Student: The target is OMP200 from Helicobacter, or possibly one domain of it: MQEFNLEDLRTRALSLLLNPELISDSMLSWAYTESLEFCAGRKAPIYALYDFALMRLKRLLKMPFSDEDALIYENARKAIERAPLIEAPAQRFVRTRDFGL

The starting binder is a 124-residue nanobody: EVQLLESGGGEVQPGGSLRLSCAASGFTFSNAGMSWYRQAPGKQREWVSYIFDLGSIQYAESVKGRFTISRDNAKNTLYLQMSSLRAEDTAVYYCAKARRQGGPDPNDEDDFVWGQGTLVTVKP

Backbone model:
Amino acid sequence: MQEFNLEDLRTRALSLLLNPELISDSMLSWAYTESLEFCAGRKAPIYALYDFALMRLKRLLKMPFSDEDALIYENARKAIERAPLIEAPAQRFVRTRDFGL
Amino acid sequence: EVQLLESGGGEVQPGGSLRLSCAASGFTFSNAGMSWYRQAPGKQREWVSYIFDLGSIQYAESVKGRFTISRDNAKNTLYLQMSSLRAEDTAVYYCAKARRQGGPDPNDEDDFVWGQGTLVTVKP
Repeated sequence: MQEFNLEDLRTRALSLLLNPELISDSMLSWAYTESLEFCAGRKAPIYALYDFALMRLKRLLKMPFSDEDALIYENARKAIERAPLIEAPAQRFVRTRDFGL
Repeated sequence: EVQLLESGGGEVQPGGSLRLSCAASGFTFSNAGMSWYRQAPGKQREWVSYIFDLGSIQYAESVKGRFTISRDNAKNTLYLQMSSLRAEDTAVYYCAKARRQGGPDPNDEDDFVWGQGTLVTVKP
């Protein structure tokens, strides 16, 4: 099953957002962590987690942010917010520190 | 009204340790992202660490492995455990509350509400 993961986010960022020297490991980690925190244990569509993280990364990198980027971000945000809780909804998920460098 | 009150600062020898605390009130602490910043004399304020409301953590590269951020939601208190302190860690340390629900920019001071600060001095 496809999952939201840091290495795939890195690959997408390098191919879509430009110059590798602009993308630090700490900013990538921050954007990845934001998507997980925002998701808050919901069964969000994987594409929305990536779109959310990539648009946040563009903002963190101070890159130009078009009206199309804003729409992608808003649609990702809404898709995540509308997603149902994972099968154990009475418990909040506790994020591991494996990705919070 | 948001109130943030830092404590625990003081003088310490190089290699020493200190624990900073930030008592928070005027908002639902468990729903807020919280941060530490520091400002050395004559320098710009610098982000140190951030802890998300669900507990995920980020550190500035300069403090990784030496500082540990934590929160106690039952006591509405944010902590910074500092160890292996160096002279360059001398600064006023500020507790900060994120204003944004969607994850603030750690490099944008306007995304945060600030405490008054507590001074940490690491003797040469």

Where do they meet?

Tutor: The site is mostly helical and includes target Trp30, Thr33, Glu34, Glu37 and Arg56, with Lys62 in a loop. The binder reaches it through CDR2, CDR3 and framework Trp47. Numbering is sequential along each chain, not by an antibody scheme. All structures and binding effects here are computed estimates that experiments would need to confirm.

Student: Binder Tyr59, in CDR2, has no steady target contact. Does Tyr59Arg sacrifice predicted binding strength?

Tutor: Yes, predicted strength falls. The mutant has no reliable pose, so contacts cannot explain why. The start remains the parent sequence, the best so far, against which each mutant is judged.

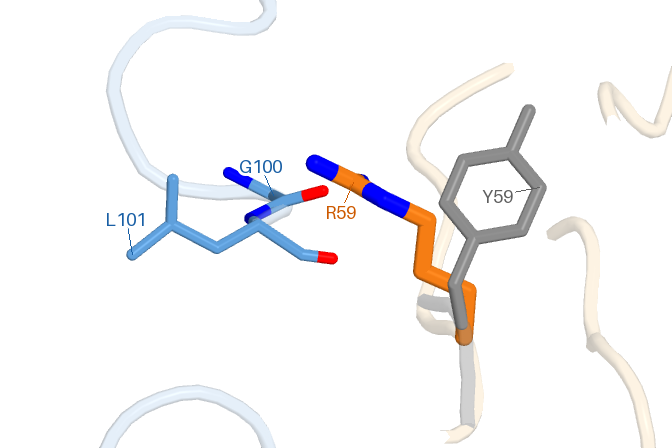
Tyr59Arg is overlaid on the parent pose near target Gly100 and Leu101, with the old side chain gray, the new one orange and target residues blue. The close-ups each come from a single predicted structure, whose polar contacts are dashed; some don't hold up in repeat predictions, and the text doesn't count them.

Student: Binder Pro104, in CDR3, only grazes target Trp30, Glu34 and Arg56. Is predicted binding enhanced by Pro104Val?

Tutor: Yes, and this becomes the parent sequence. Val104 makes a backbone hydrogen bond to target Arg56, while binder Gly103 loses its bond to that residue. Removing proline's ring may let the loop settle more favorably.

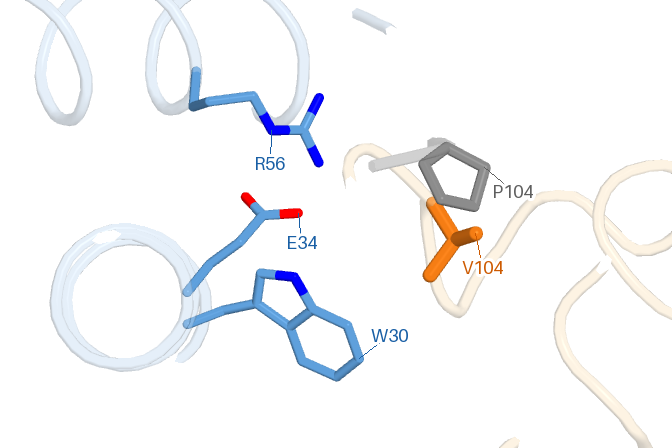
Pro104Val is shown with target Trp30, Glu34 and Arg56.

Student: Binder Leu54, in CDR2, rests against target Glu37 and hydrogen-bonds to it through the backbone. Is Leu54Lys a predicted gain, loss or neutral change?

Tutor: A loss. Lys54 keeps both contacts and reaches target Ala40, but the pose shifts. A positive charge near the glutamate apparently does not make up for leucine's fit.

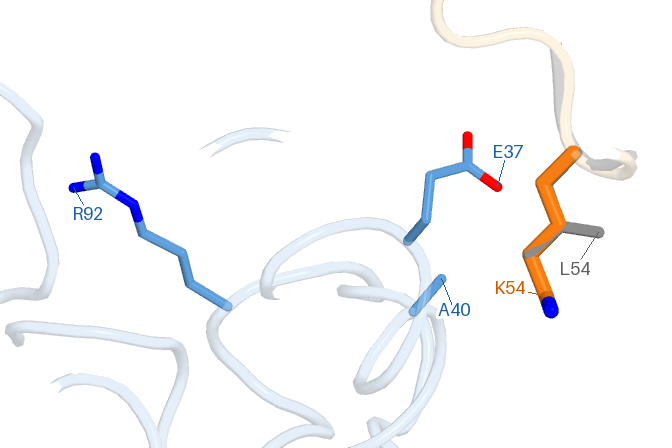
Leu54Lys is shown with target Glu37, Ala40 and Arg92.

Student: Binder Gly103, in CDR3, has a backbone hydrogen bond to target Glu34. Does Gly103Gln cost predicted strength?

Tutor: Yes, it does. Gln103 keeps that bond, hydrogen-bonds to target Tyr73 and the Gly100 backbone, and adds packing. The contacts do not explain the loss, though accommodating the side chain may strain the loop.

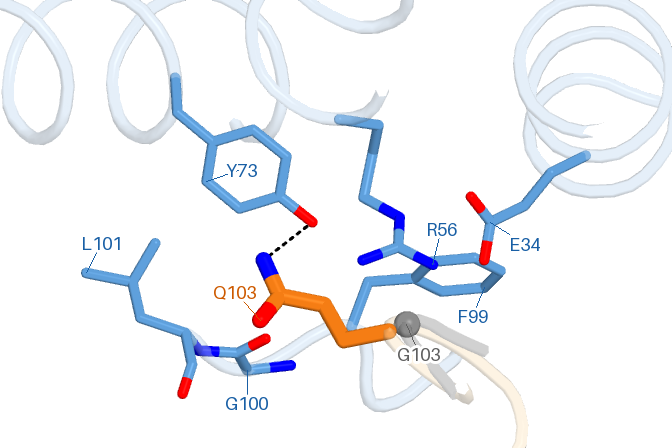
Gly103Gln is shown with target Glu34, Arg56, Tyr73 and Gly100.

Student: Binder Asp53 sits near the like-charged target Glu37, while binder Asp105 touches target Leu60 and forms a salt bridge with Lys62. Does Asp53Glu + Asp105Phe enhance modelled binding?

Tutor: No, it is diminished. Glu53 retains the repulsion, and Phe105 trades the salt bridge for packing against target Arg56, Arg59 and Leu60. The lost charge pair may matter, but neither replacement is isolated.

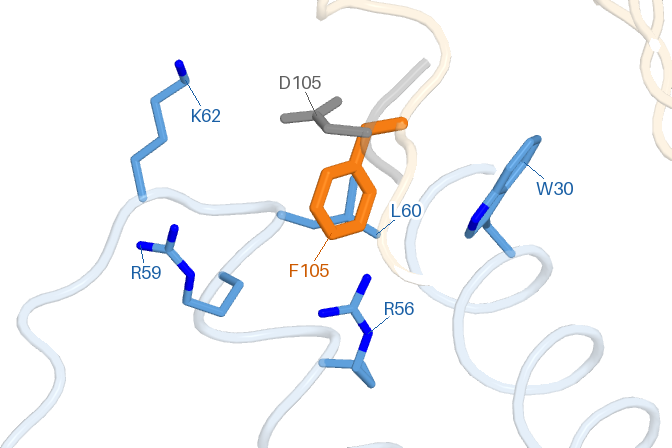
Asp105Phe is shown with target Arg56, Arg59, Leu60 and Lys62.

Student: Binder Phe52, in CDR2, lies against target Trp30, Thr33, Glu34 and Glu37. How would you label Phe52Tyr?

Tutor: A large predicted loss, with no dependable pose. Tyrosine adds only a hydroxyl, which suggests a snug spot that tolerates polar groups poorly.

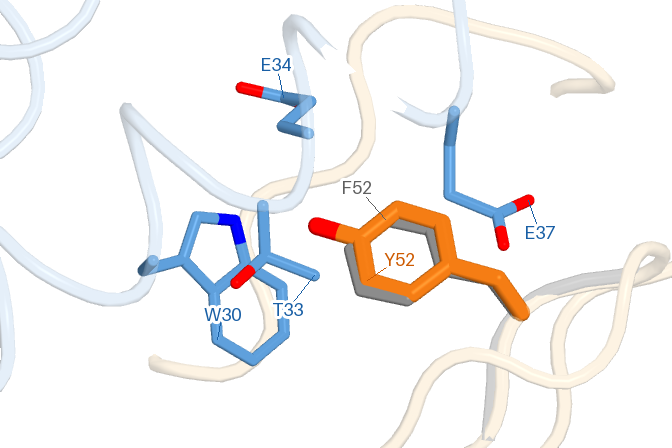
Phe52Tyr is overlaid on the parent pose with target Trp30, Thr33, Glu34 and Glu37.

Student: Binder Gln58, in CDR2, hydrogen-bonds to target Ser29 and Thr33 and touches Trp30. Does Gln58Trp sacrifice predicted strength?

Tutor: Yes, a great deal. No convincing pose emerges, perhaps because the indole is too bulky to sit against this helix.

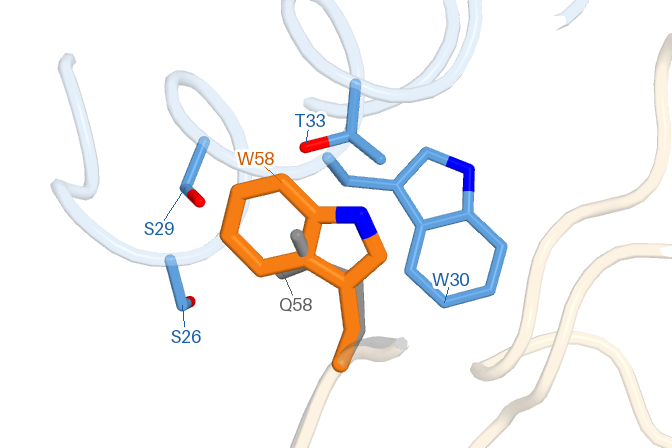
Gln58Trp is overlaid on the parent pose with target Ser29, Trp30 and Thr33.

Student: The backbones of binder Gly103 and Val104 bond to target Glu34 and Arg56, respectively. Is predicted binding enhanced by Gly103Asp + Val104Leu?

Tutor: No, it is greatly diminished, and the pose is uncertain. Enlarging two neighbors may crowd the loop, but neither can be blamed alone.

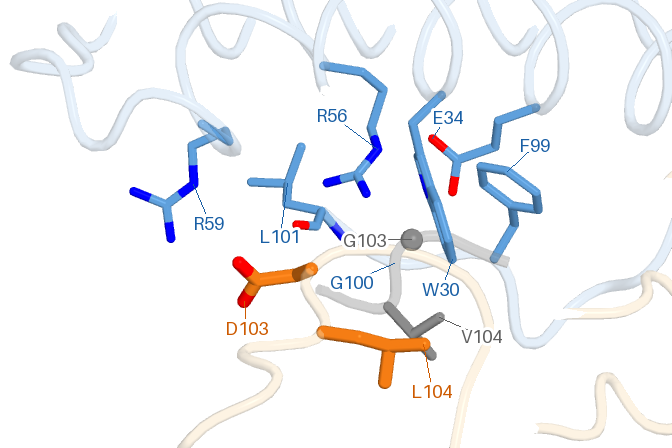
Gly103Asp + Val104Leu is overlaid on the parent pose with target Trp30, Glu34 and Arg56.

Student: Binder Gln101 brushes target Thr96 and Asp98, and binder Gly103 bonds to target Glu34. Is Gln101Gly + Gly103Asp a gain, loss or neutral?

Tutor: A large predicted loss, without a trustworthy pose. Moving a glycine along CDR3 could change the loop's preferred shape, though no contacts are available to support that.

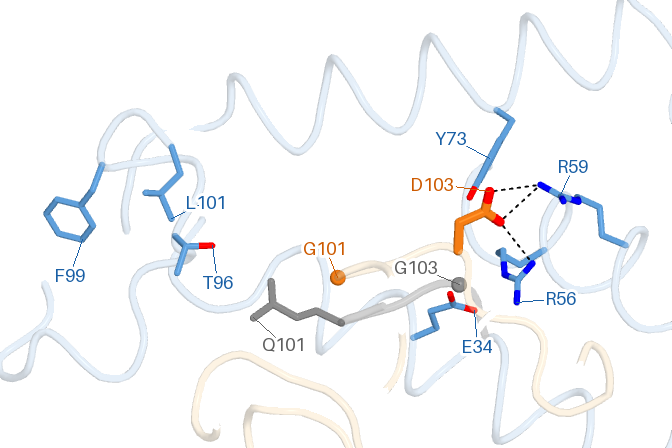
Gln101Gly + Gly103Asp is shown with target Glu34, Arg56, Arg59 and Thr96.

Student: Binder Arg100 skims target Asp98 and Gly100, while binder Gly103 has its bond to target Glu34. Does Arg100Lys + Gly103His sacrifice computed strength?

Tutor: Yes, heavily. Lys100 meets target Asp98, His103 hydrogen-bonds to target Glu34, Arg56 and Tyr73, and binder Val104 reaches target Trp30. These added contacts leave the loss unexplained.

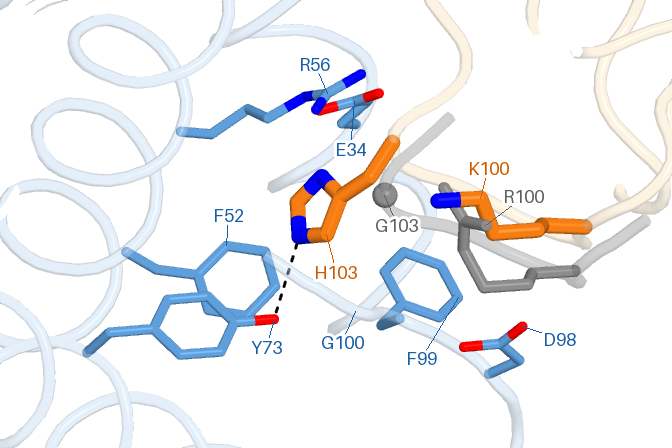
Arg100Lys + Gly103His is shown with target Glu34, Arg56, Tyr73 and Asp98.

Student: Binder Phe52 covers the target helix from Trp30 to Glu37, and binder Gly102 lightly touches target Glu34, Asp98, Phe99 and Gly100. Does Phe52Tyr + Gly102Phe enhance predicted binding?

Tutor: No, it drops sharply, with no settled pose. Phe52Tyr does that alone, so this mutant says little about Phe102.

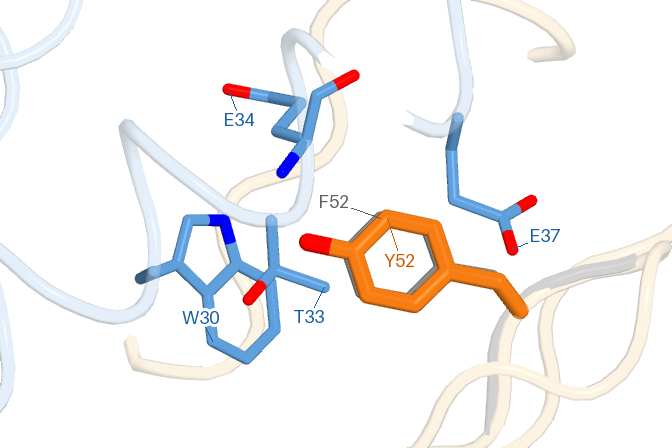
Phe52Tyr is overlaid on the parent pose with target Trp30, Thr33, Glu34 and Glu37.

Student: Binder Ile57, in CDR2, has no steady contact, and Gly102, in CDR3, has only those light ones. What label fits Ile57Thr + Gly102Phe?

Tutor: A predicted gain, and both replacements enter the parent sequence. Phe102 packs against target Glu37, Phe38 and Phe99, and binder Gln58 gains a hydrogen bond to the target Trp30 backbone. Aromatic packing plausibly helps, although Thr57, still without steady contact, could contribute indirectly.

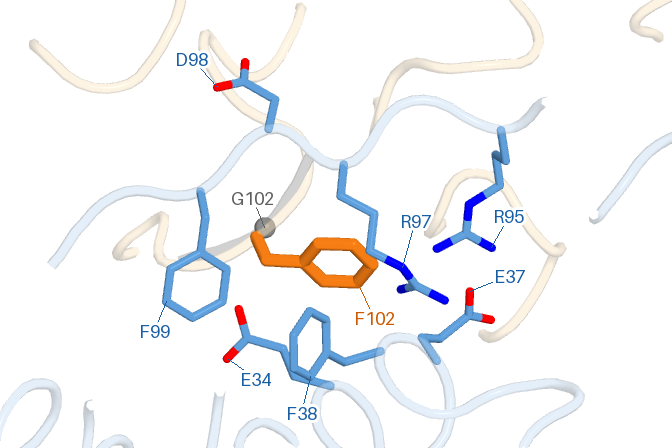
Gly102Phe is shown with target Glu34, Glu37, Phe38 and Phe99.

Student: Binder Gly103 still bonds to target Glu34. Does Gly103Gln sacrifice predicted strength in this parent sequence?

Tutor: Yes, and now by a large margin. Gln103 keeps that bond and adds one to target Tyr73, but the pose shifts and binder Gln58 loses its new hydrogen bond. With Phe102 next door, the loop may have less room to adjust.

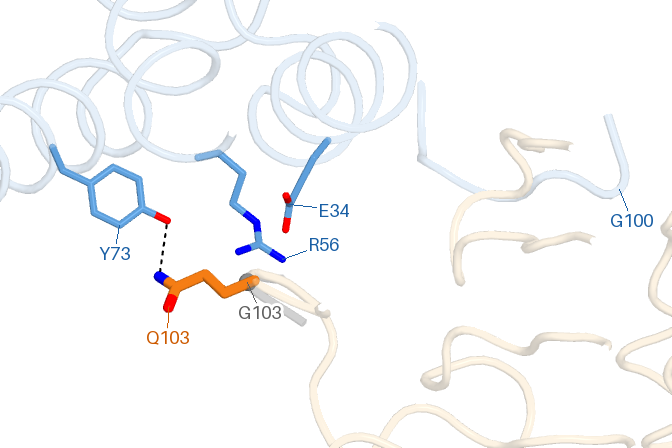
Gly103Gln is shown with target Glu34, Arg56, Tyr73 and Gly100.

Student: Binder Phe52 still contacts target Trp30, Thr33, Glu34 and Glu37. Is modelled binding enhanced by Phe52Asp?

Tutor: No, it is greatly diminished, with no reliable pose. Aspartate would remove the ring's packing and put negative charge beside two glutamates. Together with tyrosine, it suggests a need for a nonpolar side chain here.

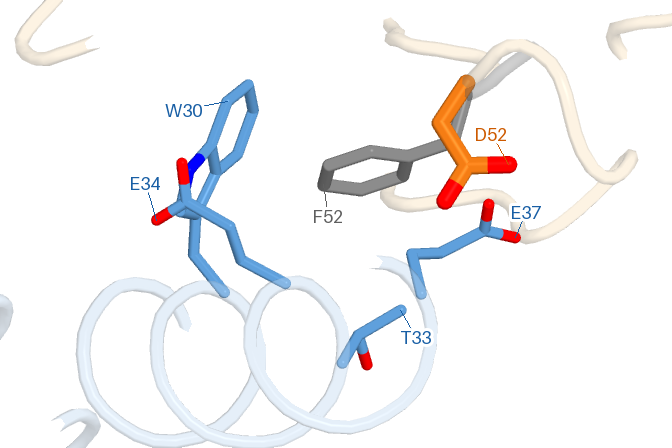
Phe52Asp is overlaid on the parent pose with target Trp30, Thr33, Glu34 and Glu37.

Student: Binder Asp53, near target Glu37, now forms a salt bridge with target Arg95. Binder Leu54 bonds to target Glu37 and also touches Arg92 and Arg95. How would you label Asp53Tyr + Leu54Glu?

Tutor: A large predicted loss. Tyr53 has no steady contact, Glu54 brings like charge near target Glu37, and binder positions 54 and 56 lose their backbone bonds to it. Repulsion and the missing salt bridge could both contribute.

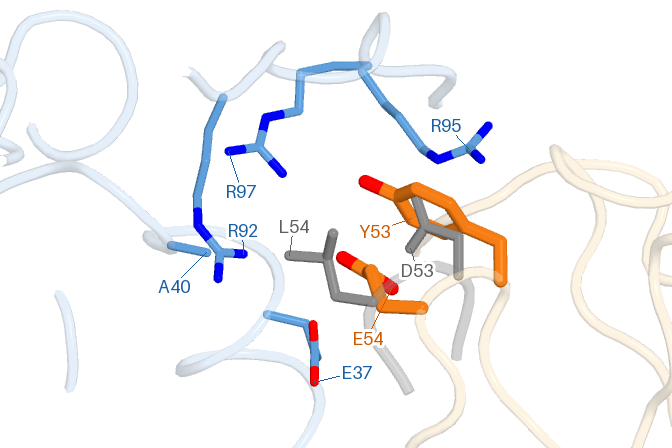
Asp53Tyr + Leu54Glu is shown with target Glu37, Arg92 and Arg95.

Student: Binder Gln58 hydrogen-bonds to target Ser29, Thr33 and the Trp30 backbone. Does Gln58Val sacrifice predicted strength?

Tutor: No, predicted strength improves greatly, and this becomes the parent sequence. Val58 packs against the same residues. Binder Trp47 now reaches target Ser26 and Met27, and binder Tyr59 makes a backbone hydrogen bond to target Ser26. A compact nonpolar side chain probably lets this whole face sit closer.

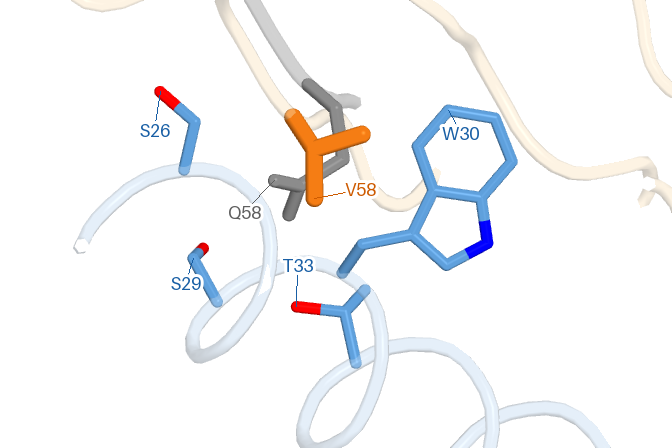
Gln58Val is shown with target Ser26, Ser29, Trp30 and Thr33.

Student: Binder Val104 now leans on target Trp30 as well as bonding to Arg56. Does Val104Asp enhance predicted binding?

Tutor: No, it is diminished. Asp104 keeps the backbone bond to target Arg56, and binder Gly103 gains one too, but the tryptophan contact disappears. That nonpolar packing seems to be worth more.

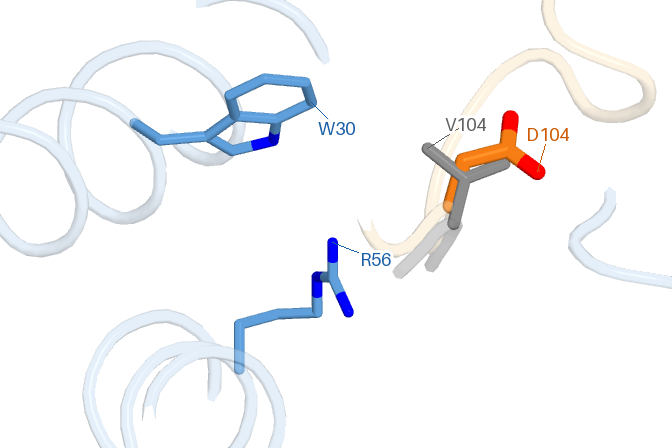
Val104Asp is shown with target Trp30 and Arg56.

Student: Binder Leu54 touches and bonds to target Glu37, and binder Asp105 pairs with target Lys62. Is Leu54Ser + Asp105Ala a gain, loss or neutral?

Tutor: A large predicted loss, with the pose unresolved. The smaller side chains probably give up packing in CDR2 and a salt bridge in CDR3, though their shares cannot be separated.

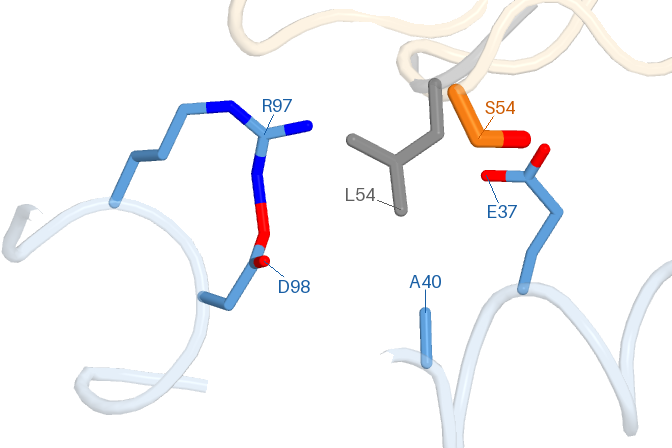
Leu54Ser is overlaid on the parent pose with target Glu37 and Ala40.

Student: Binder Gln101 just grazes target Arg97, and binder Gly103 bonds to target Glu34. Does Gln101Ala + Gly103Asp sacrifice predicted strength?

Tutor: No, it is roughly preserved, and the parent sequence stays. Ala101 brushes target Asp98. Asp103 keeps the backbone bond, forms salt bridges with target Arg56 and Arg59, and hydrogen-bonds to Tyr73, but repulsion from target Glu34 may offset these. The earlier Asp103 losses may therefore depend on the accompanying replacements or the parent sequence.

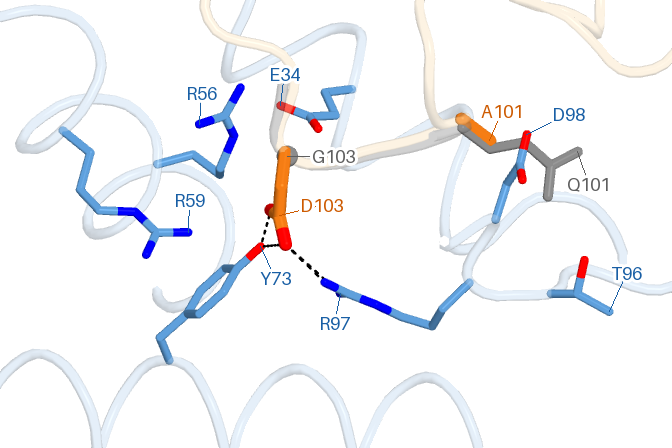
Gln101Ala + Gly103Asp is shown with target Glu34, Arg56, Arg59 and Tyr73.

Student: Which design ranks highest overall?

Tutor: The one carrying Ile57Thr + Gln58Val + Gly102Phe + Pro104Val, which has a confidently modelled interface and is predicted to bind far better than the start: EVQLLESGGGEVQPGGSLRLSCAASGFTFSNAGMSWYRQAPGKQREWVSYIFDLGSTVYAESVKGRFTISRDNAKNTLYLQMSSLRAEDTAVYYCAKARRQFGVDPNDEDDFVWGQGTLVTVKP

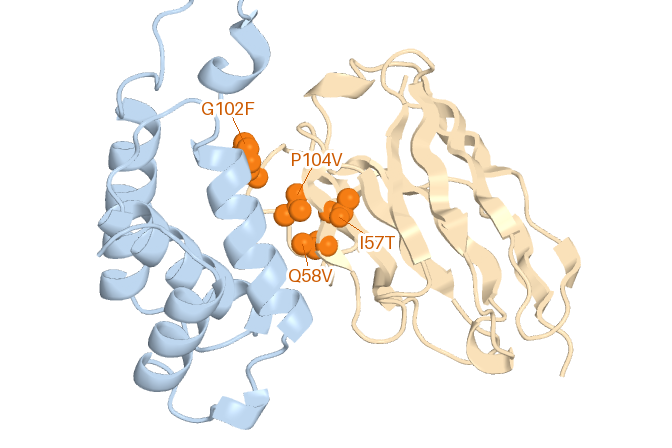
The final complex shows the target in pale blue and the binder in pale orange, with side chains that differ from the start as orange spheres.

Student: What does this target want from a binder?

Tutor: The predictions favor close, largely nonpolar packing around target Trp30, supplied by binder Trp47, Tyr50, Phe52, Val58, Val104 and Pro106. Among the residues compared, phenylalanine suits position 52, and compact valine suits 58 and 104. Binder Phe102, favored together with Thr57, extends the packing toward target Phe38.

Polar contacts surround this patch. Binder Leu54 and Ser56 hydrogen-bond to target Glu37, and the backbones of binder Tyr59, Gly103 and Val104 bond to target Ser26, Glu34 and Arg56, respectively. The acidic binder Asp105 pairs with target Lys62.

On the binder, the predictions disfavor a hydroxyl or acid at 52, tryptophan at 58, arginine at 59, aspartate at 104, and the mutants that give up Leu54 or Asp105. Glycine remains the safest choice at 103, where larger side chains can add contacts without improving predicted binding.